# Fitting a nanobody to a bacterial DUF2958 protein

This site asks a binder to solve two chemical problems at once. A polar loop offers charges and backbone groups that need partners once water is displaced, while neighboring strands and a short helix offer greasy surface to cover.

The target is a bacterial DUF2958 domain-containing protein: MAKLPALGSTSEIRDPIVQVKWFTPDSNWTWWVIEYDPESHIGYGLVHGLEQEFGTFYLDEVEEIRGSLGLPVERDLQFDPQPVSQVMNRA

The starting nanobody is: QVQLQESGGGLVQAGGSLRLSCAASGRTDSLNIMGWFRQAPGKEREFVAAVYVLFGMTYYADSVKGRFTISRDNAKNTVFLQMNSLKPEDTAVYYCAGSVSRHDPPVPEKYNYWGKGTQVTVSS

Computed backbone of the complex, before any changes:
């Protein structure tokens, strides 16, 4: 999570770049991470679950989530950074 | 650099409906969020609803959820608030607001531009 845009730094960009994707392999939740603060462990991005919302999240809590088979959240290592508009139809 | 103009306010009986409009002009391509706030006499300004200009996602205060619908006309930079099942408690001046930030839609301090407001009065 190093070298991501700081919290708030993309706030005025209309269609910011998603830097990292985290997902539940045994559920349907996705975190499209745009900004991250390595000191507070707070991320900001587009979160898809029951609905799709922009919001902040505490990464330590995300890392403790387990889906229906007990699997942890995973980082998508194949994900290339891209605008939010390009990911919104994949949820 | 952005001007907001509300219209559609008025007097309506409880249980009735009213549709507010907010036309944005100027450098509207800087706006990420447009929303509605309201203020009743002697009360603080409160969040009603917001919409993300590019993405269309909407947010509502709990007090209006299910009764009010925010929408926008992408072609004209106009935002609407459809207010149904109106109650006397909805009586307030309604303000259109615009923000250059994508963060914190319910927070009035994040909004850069405000309309002059339109009065909505709901009689019992």
């Amino acid at each position: 999570m190093a070298k991501l845009p700081a919290l708030g730094s993309t706030s005025e960009i209309r269609d910011p770049i998603v830097q990292v994707k985290w997902f539940t392999p045994d559920s349907n939740w996705t975190w499209w991470v745009i900004e991250y603060d390595p000191e507070s462990h707070i991320g900001y991005g587009l979160v898809h679950g029951l609905e799709q919302e922009f919001g902040t999240f505490y990464l330590d809590e995300v890392e403790e989530i387990r889906g229906s088979l007990g699997l942890p959240v995973e980082r998508d290592l194949q994900f290339d950074p891209q605008p939010v508009s390009q990911v919104m139809n994949r949820a | 650099q952005v001007q907001l103009q509300e219209s559609g306010g008025g007097l309506v009986q409880a249980g009735g409906s009213l549709r507010l409009s907010c036309a944005a002009s100027g450098r509207t391509d800087s706006l990420n969020i447009m929303g509605w706030f309201r203020q009743a006499p002697g009360k603080e300004r409160e969040f009603v609803a917001a919409v993300y200009v590019l993405f269309g996602m909407t947010y509502y205060a709990d007090s209006v959820k299910g009764r009010f619908t925010i929408s926008r006309d992408n072609a004209k930079n106009t935002v609407f608030l459809q207010m149904n099942s109106l109650k006397p408690e909805d009586t307030a001046v309604y303000y259109c607001a615009g923000s250059v930030s994508r963060h914190d839609p319910p927070v009035p301090e994040k909004y850069n531009y405000w309309g002059k407001g339109t009065q909505v009065t709901v009689s019992s």

Residues are numbered sequentially along each chain, without an antibody numbering scheme. Initially, the binder's CDR1 touches target R14, its CDR2 lies across target D15, F54 and the helix at V84 to M88, and its CDR3 meets target T10 to P16 and Y44.

Plausible as they may seem, all structures and binding effects here are computed rather than measured. Each variant mutates the template, meaning the best binder so far, and is compared with it.

## 1. L54D and F55N

In what direction, if any, would L54D with F55N move binding? Sharply downward, by prediction. In the template's CDR2, L54 rests against target R14 and D15, while F55 covers target D15, F54, V84, S85 and M88. The variant finds no reliable placement, perhaps because small polar side chains cannot replace that hydrophobic cover.

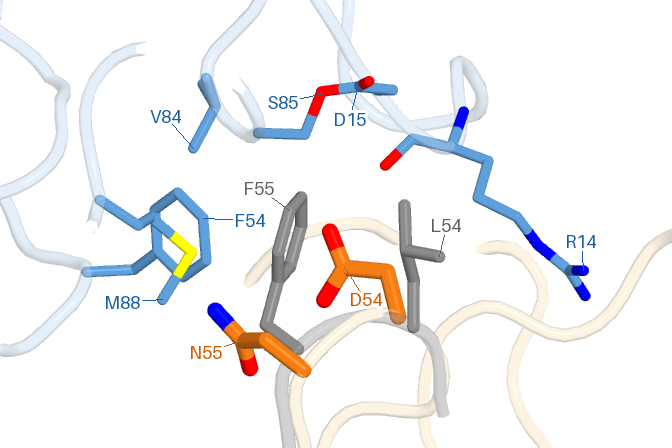
L54D and F55N overlaid on the template's pose near target R14, D15 and F54, with old side chains gray, new ones orange and target residues blue. Here and below, any dashes link polar atoms that lie close in one sampled model; some don't hold up in repeat predictions, and the text doesn't count them.

## 2. F55Y and M57L

What happens to binding in the F55Y, M57L variant? It is predicted to rise. Y55 keeps the ring's packing and adds hydrogen bonds to target D15 and the backbone of target R14, a plausible source of the gain. L57, also in CDR2, still touches target F54 and M88 but gives up target L46. This becomes the template.

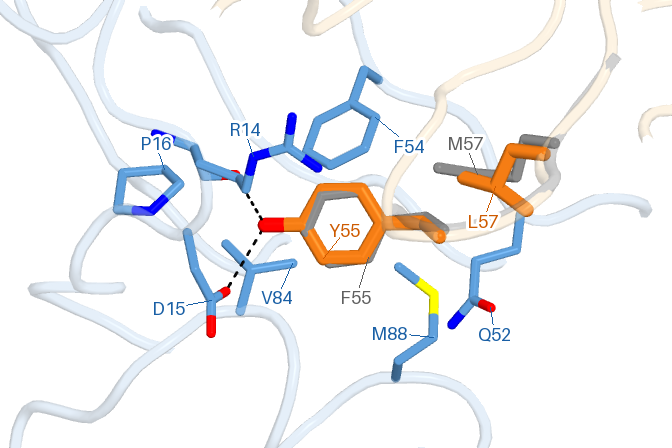
F55Y and M57L beside target R14, D15, F54 and M88.

## 3. L54G and Y55H

What does L54G with Y55H do to binding? It greatly weakens predicted binding. No dependable pose emerges. Glycine removes the side chain lying on target R14 and D15, and histidine is probably too short to reproduce tyrosine's hydrogen bonds.

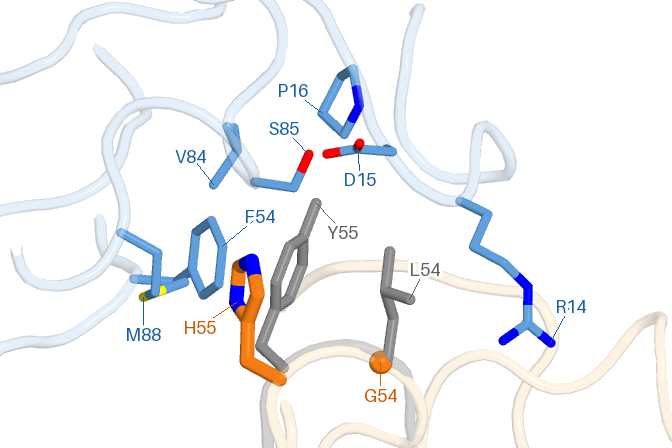
L54G and Y55H overlaid on the template's pose near target R14, D15 and F54.

## 4. Y52L and L57V

May I ask whether Y52L with L57V is bad news for binding? Yes, the prediction is very bad news. Both CDR2 positions still touch target F54, but V57 no longer reaches target M88, and binder H103 loses a hydrogen bond to target E35. The smaller side chains may fill this patch poorly.

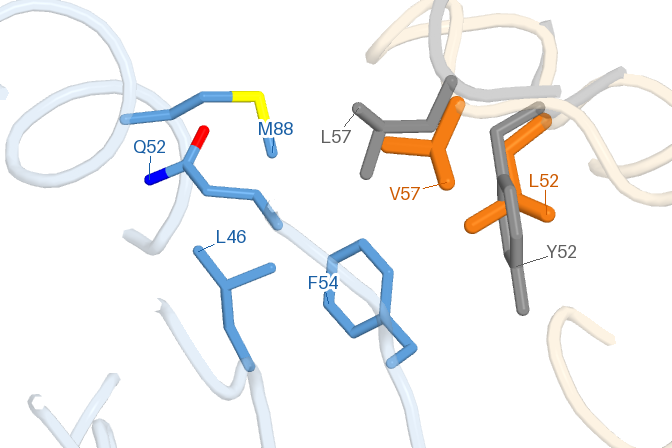
Y52L and L57V beside target L46, F54 and M88.

## 5. N32L and R102N

In what direction would N32L with R102N move binding? Upward, the prediction says. In CDR1, N32 only grazes the target's loop, whereas L32 settles against E12 and R14, presumably along their nonpolar stems.

In CDR3, N102 retains hydrogen bonds to the backbone of target S11 and I13 and bonds to target Y44 through its own backbone, but loses arginine's bonds to target T10 and packing on P16. Either mutation could supply the gain, and both enter the template.

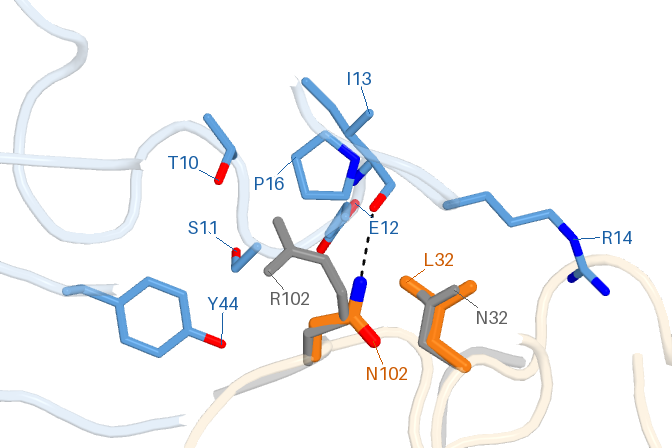
N32L and R102N beside target S11, E12, I13, R14 and Y44.

## 6. Y52N and L54I

What happens to binding in the Y52N, L54I variant? It is expected to drop. N52 hardly reaches target F54, where tyrosine packs, and I54 keeps target R14 but loses D15. Binder Y55 gains packing on target D15, while binder Y59 leaves target E53. Thinner CDR2 coverage may explain the decline.

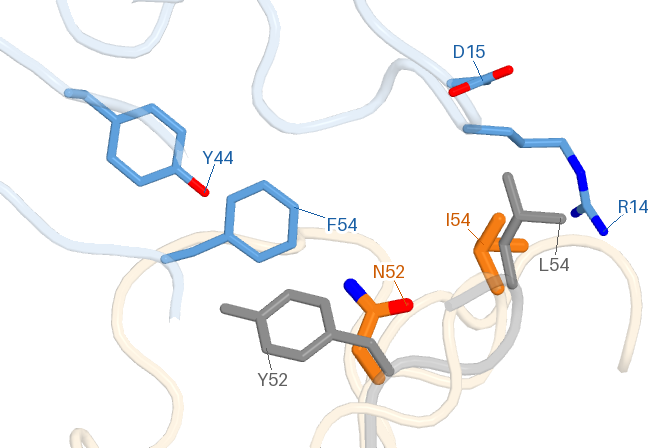
Y52N and L54I beside target R14, D15 and F54.

## 7. L32M and V100E

What does L32M with V100E do to binding? Nothing notable; predicted binding holds steady. M32 preserves leucine's packing on target E12 and R14 and adds I13. In CDR3, valine and glutamate alike only brush target S11 and E12, which may be why the charge is tolerated. The template stays.

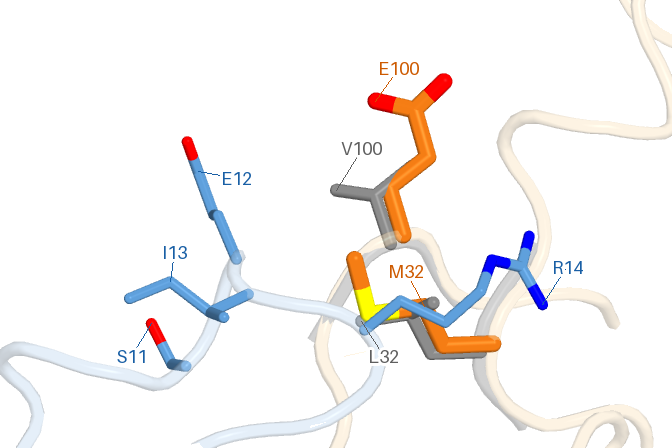
L32M and V100E beside target S11, E12, I13 and R14.

## 8. Y52I and H103N

Is Y52I with H103N bad news for binding? Yes, a large loss is predicted. I52 still touches target F54. In CDR3, N103 keeps target S11 but loses histidine's packing on Y44 and hydrogen bond to E35, possibly for lack of reach. New packing between binder S101 and target S11 apparently cannot compensate.

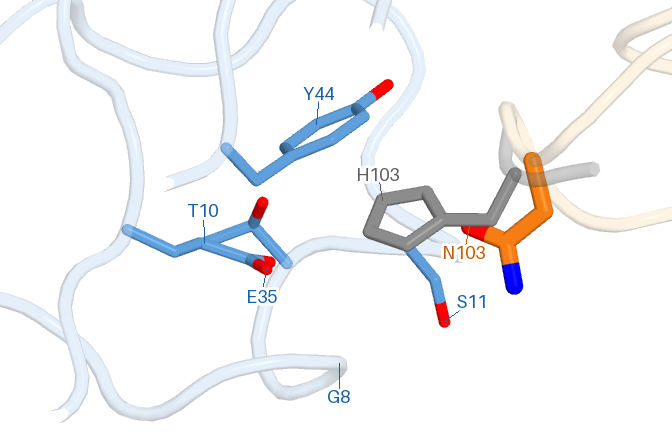
H103N beside target S11, E35 and Y44.

## 9. Y55K and Y59M

Which way would Y55K with Y59M move binding? Steeply downward, in the prediction. The variant has no convincing docked position. Lysine puts a charge where a ring covers target F54, V84 and M88. Methionine lacks the hydroxyl with which Y59, in CDR2, can bond to the backbone of target F54. Either change could be costly.

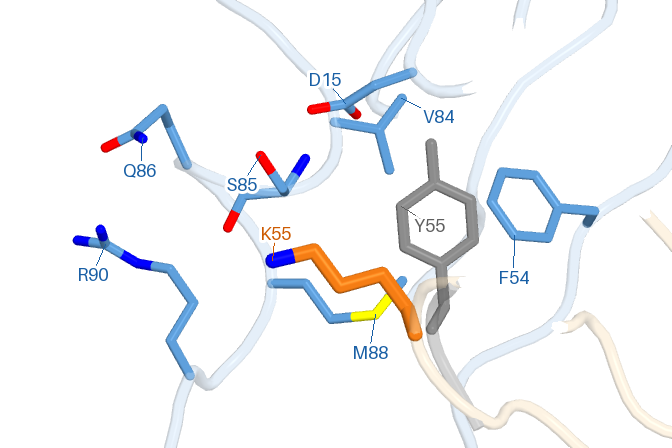
Y55K overlaid on the template's pose near target D15, F54, V84 and M88.

## 10. Y52M and L57E

What happens to binding in the Y52M, L57E variant? It is predicted to fall heavily. Both original residues lie against target F54, and L57 also meets target M88. The variant's placement is uncertain, but losing a ring and bringing a carboxylate onto greasy surface are both plausible penalties.

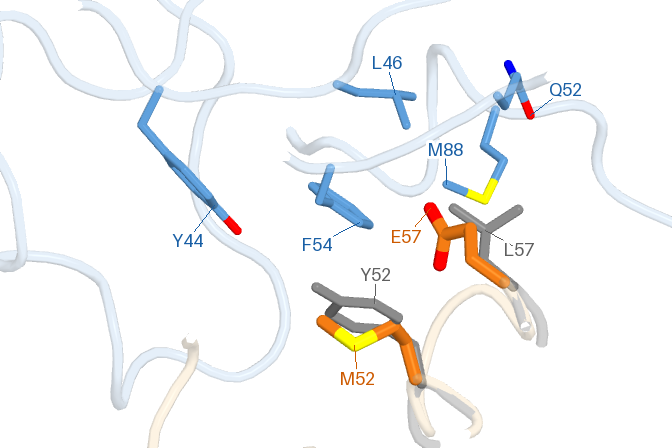
Y52M and L57E overlaid on the template's pose near target L46, F54 and M88.

## 11. L54R and S101N

What does L54R with S101N do to binding? It weakens modelled binding severely. No trustworthy pose results. Arginine could pair with target D15, but it might also repel target R14, and leucine packs against both. S101, in CDR3, only skims target S11, so its part is unclear.

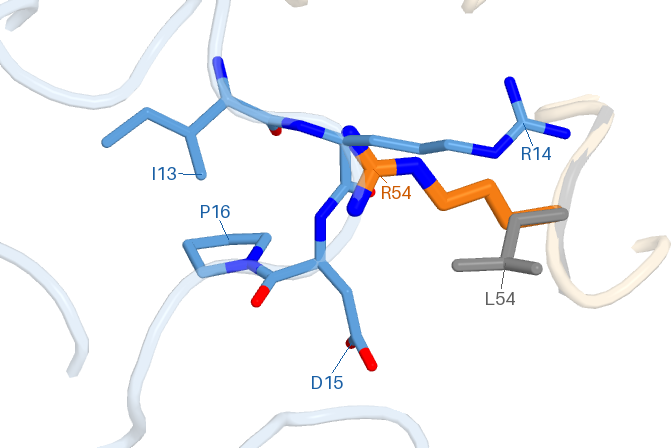
L54R overlaid on the template's pose near target R14 and D15.

## 12. L31F and N102D

Might I ask whether L31F with N102D is bad news for binding? Yes, very bad by prediction. The variant cannot be placed with confidence. L31, in CDR1, scarcely touches target R14, and a ring might crowd the loop. Aspartate resembles N102 in shape but lacks the side-chain donor suited to bonding with the backbone of target I13.

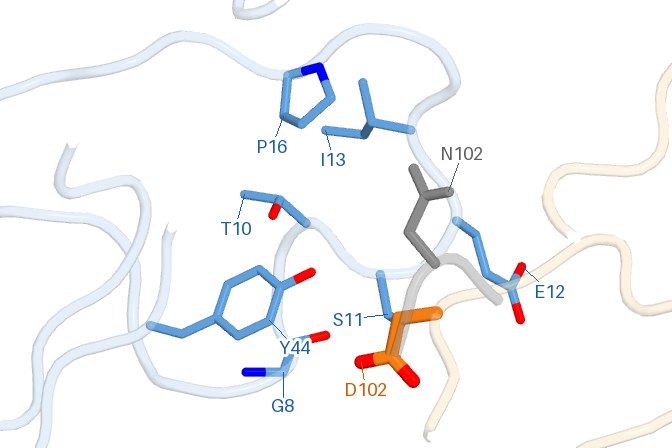
N102D overlaid on the template's pose near target S11, I13 and Y44.

## 13. L54Y and H103M

In what direction would L54Y with H103M move binding? Far downward, as computed. Packing survives: Y54 meets target R14 and D15, M103 meets target S11 and Y44, and binder Y55 adds packing on target D15. However, position 103 loses its hydrogen bond to target E35, and binder N102 its bond to target Y44. Packing alone seems insufficient here.

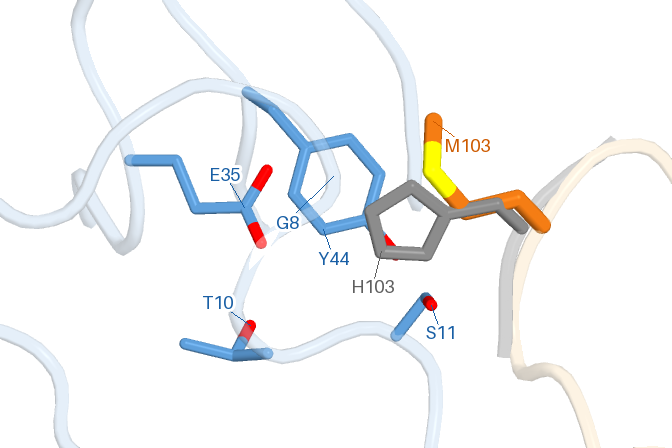
H103M beside target S11, E35 and Y44.

## 14. L57M and N102L

What happens to binding in the L57M, N102L variant? A steep fall is predicted. M57 widens its contact from target F54 and M88 to include L46 and E53, and binder Y55 adds packing on target D15. L102 keeps the backbone bond to target S11 and touches P16, but loses the bonds to I13 and Y44. Those polar losses may outweigh the extra packing.

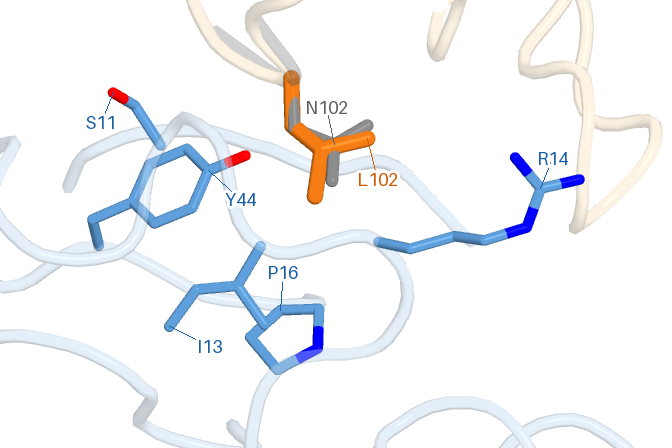
N102L beside target S11, I13, P16 and Y44.

## 15. Y55V and H103V

What does Y55V with H103V do to binding? It cuts predicted binding drastically. No credible pose is found. Valine is short, and its side chain cannot hydrogen-bond, so it probably replaces neither tyrosine's links to target R14 and D15 nor histidine's link to target E35.

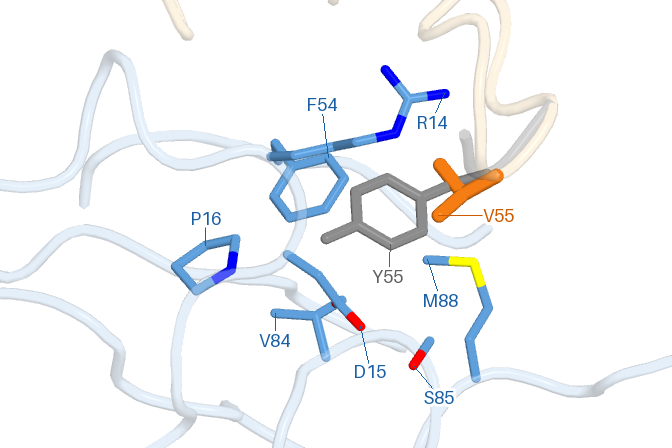
Y55V overlaid on the template's pose near target R14, D15, F54 and M88.

## 16. Y55E and L57N

Is Y55E with L57N bad news for binding? Yes, predicted binding is far weaker. The docking is unresolved. Both mutations put polar groups where the template covers target F54 and M88, and glutamate may also repel target D15, tyrosine's hydrogen-bond partner.

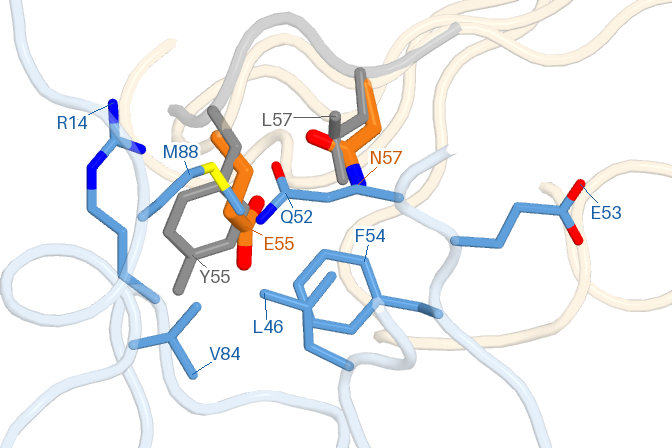
Y55E and L57N overlaid on the template's pose near target R14, F54, V84 and M88.

## 17. V53I and S101R

Which way would V53I with S101R move binding? Strongly downward, according to the prediction. In CDR2, I53 loses valine's faint touch on target R14, while R101 now packs against target S11, and the whole binder shifts.

Binder Y52 gains a hydrogen bond to the backbone of target F54, binder Y59 trades that partner for target E53, and binder K65 forms a salt bridge with target E51. Meanwhile, binder L32 leaves target E12 and binder L57 leaves target F54. Added bulk may force a poorer fit despite the new bonds.

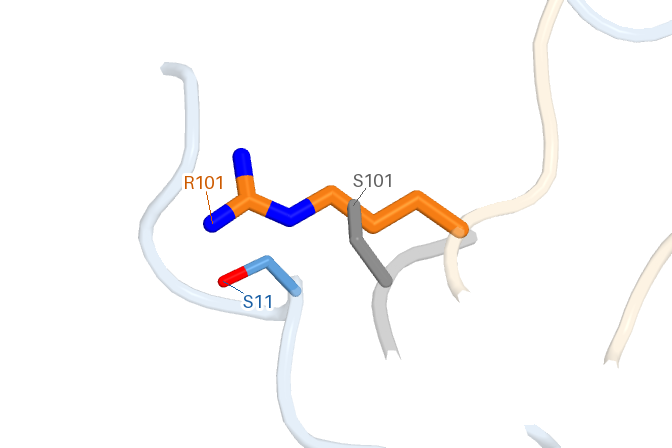
S101R beside target S11.

## 18. H103R and P108A

What happens to binding in the H103R, P108A variant? It is expected to go up. R103 keeps the packing on target S11 and Y44, replaces histidine's hydrogen bond to E35 with a salt bridge, and adds a hydrogen bond to T10. Binder N102 trades its bond to target Y44 for one to the backbone of target T10.

Position 108, in CDR3, has no lasting target contact as proline or alanine. The charge pairing is the likelier explanation, though an effect on loop shape is possible. Both mutations are kept.

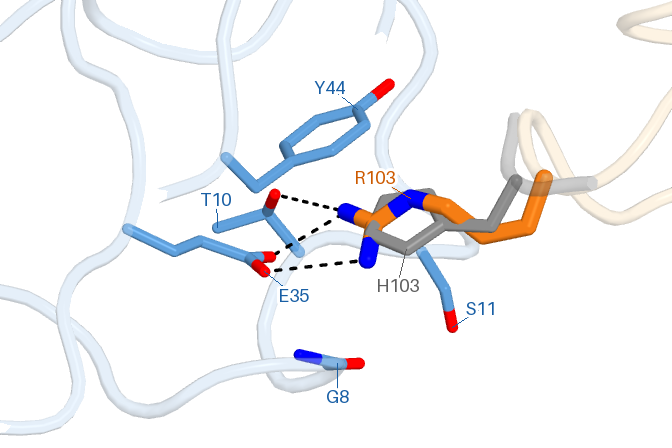
H103R beside target T10, S11, E35 and Y44.

## What does this target want from a binder?

The best design carries N32L, F55Y, M57L, R102N, H103R and P108A. Its interface is confidently modelled, and it is predicted to bind far better than the starting nanobody.

Its sequence is: QVQLQESGGGLVQAGGSLRLSCAASGRTDSLLIMGWFRQAPGKEREFVAAVYVLYGLTYYADSVKGRFTISRDNAKNTVFLQMNSLKPEDTAVYYCAGSVSNRDPPVAEKYNYWGKGTQVTVSS

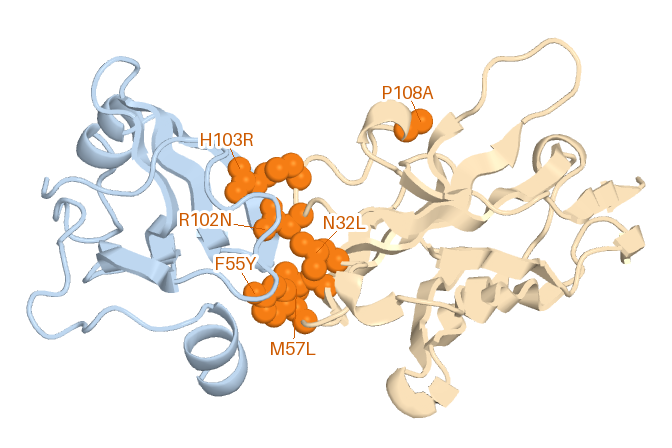
The final complex, with the target pale blue, the binder pale orange and side chains that differ from the start as orange spheres.

Because mutations come in pairs, each position's role remains an inference. In CDR2, the predictions favor tyrosine at 55, covering target F54 and the helix while hydrogen-bonding to R14 and D15. Around it they favor binder Y52 and L57 against target F54, binder L54 against target R14 and D15, and binder Y59 bonding to the target's backbone.

Along the target's polar loop, they favor leucine or methionine at binder position 32, beside the backbone bond from binder D29 to target R14. Binder position 102 appears to need a hydrogen-bond donor such as asparagine, and 103 a long, positive side chain that reaches target E35.

The predictions discourage shrinking or charging the hydrophobic CDR2 residues, placing an acid at binder position 102, and exchanging the hydrogen bonds at 102 and 103 for nonpolar packing.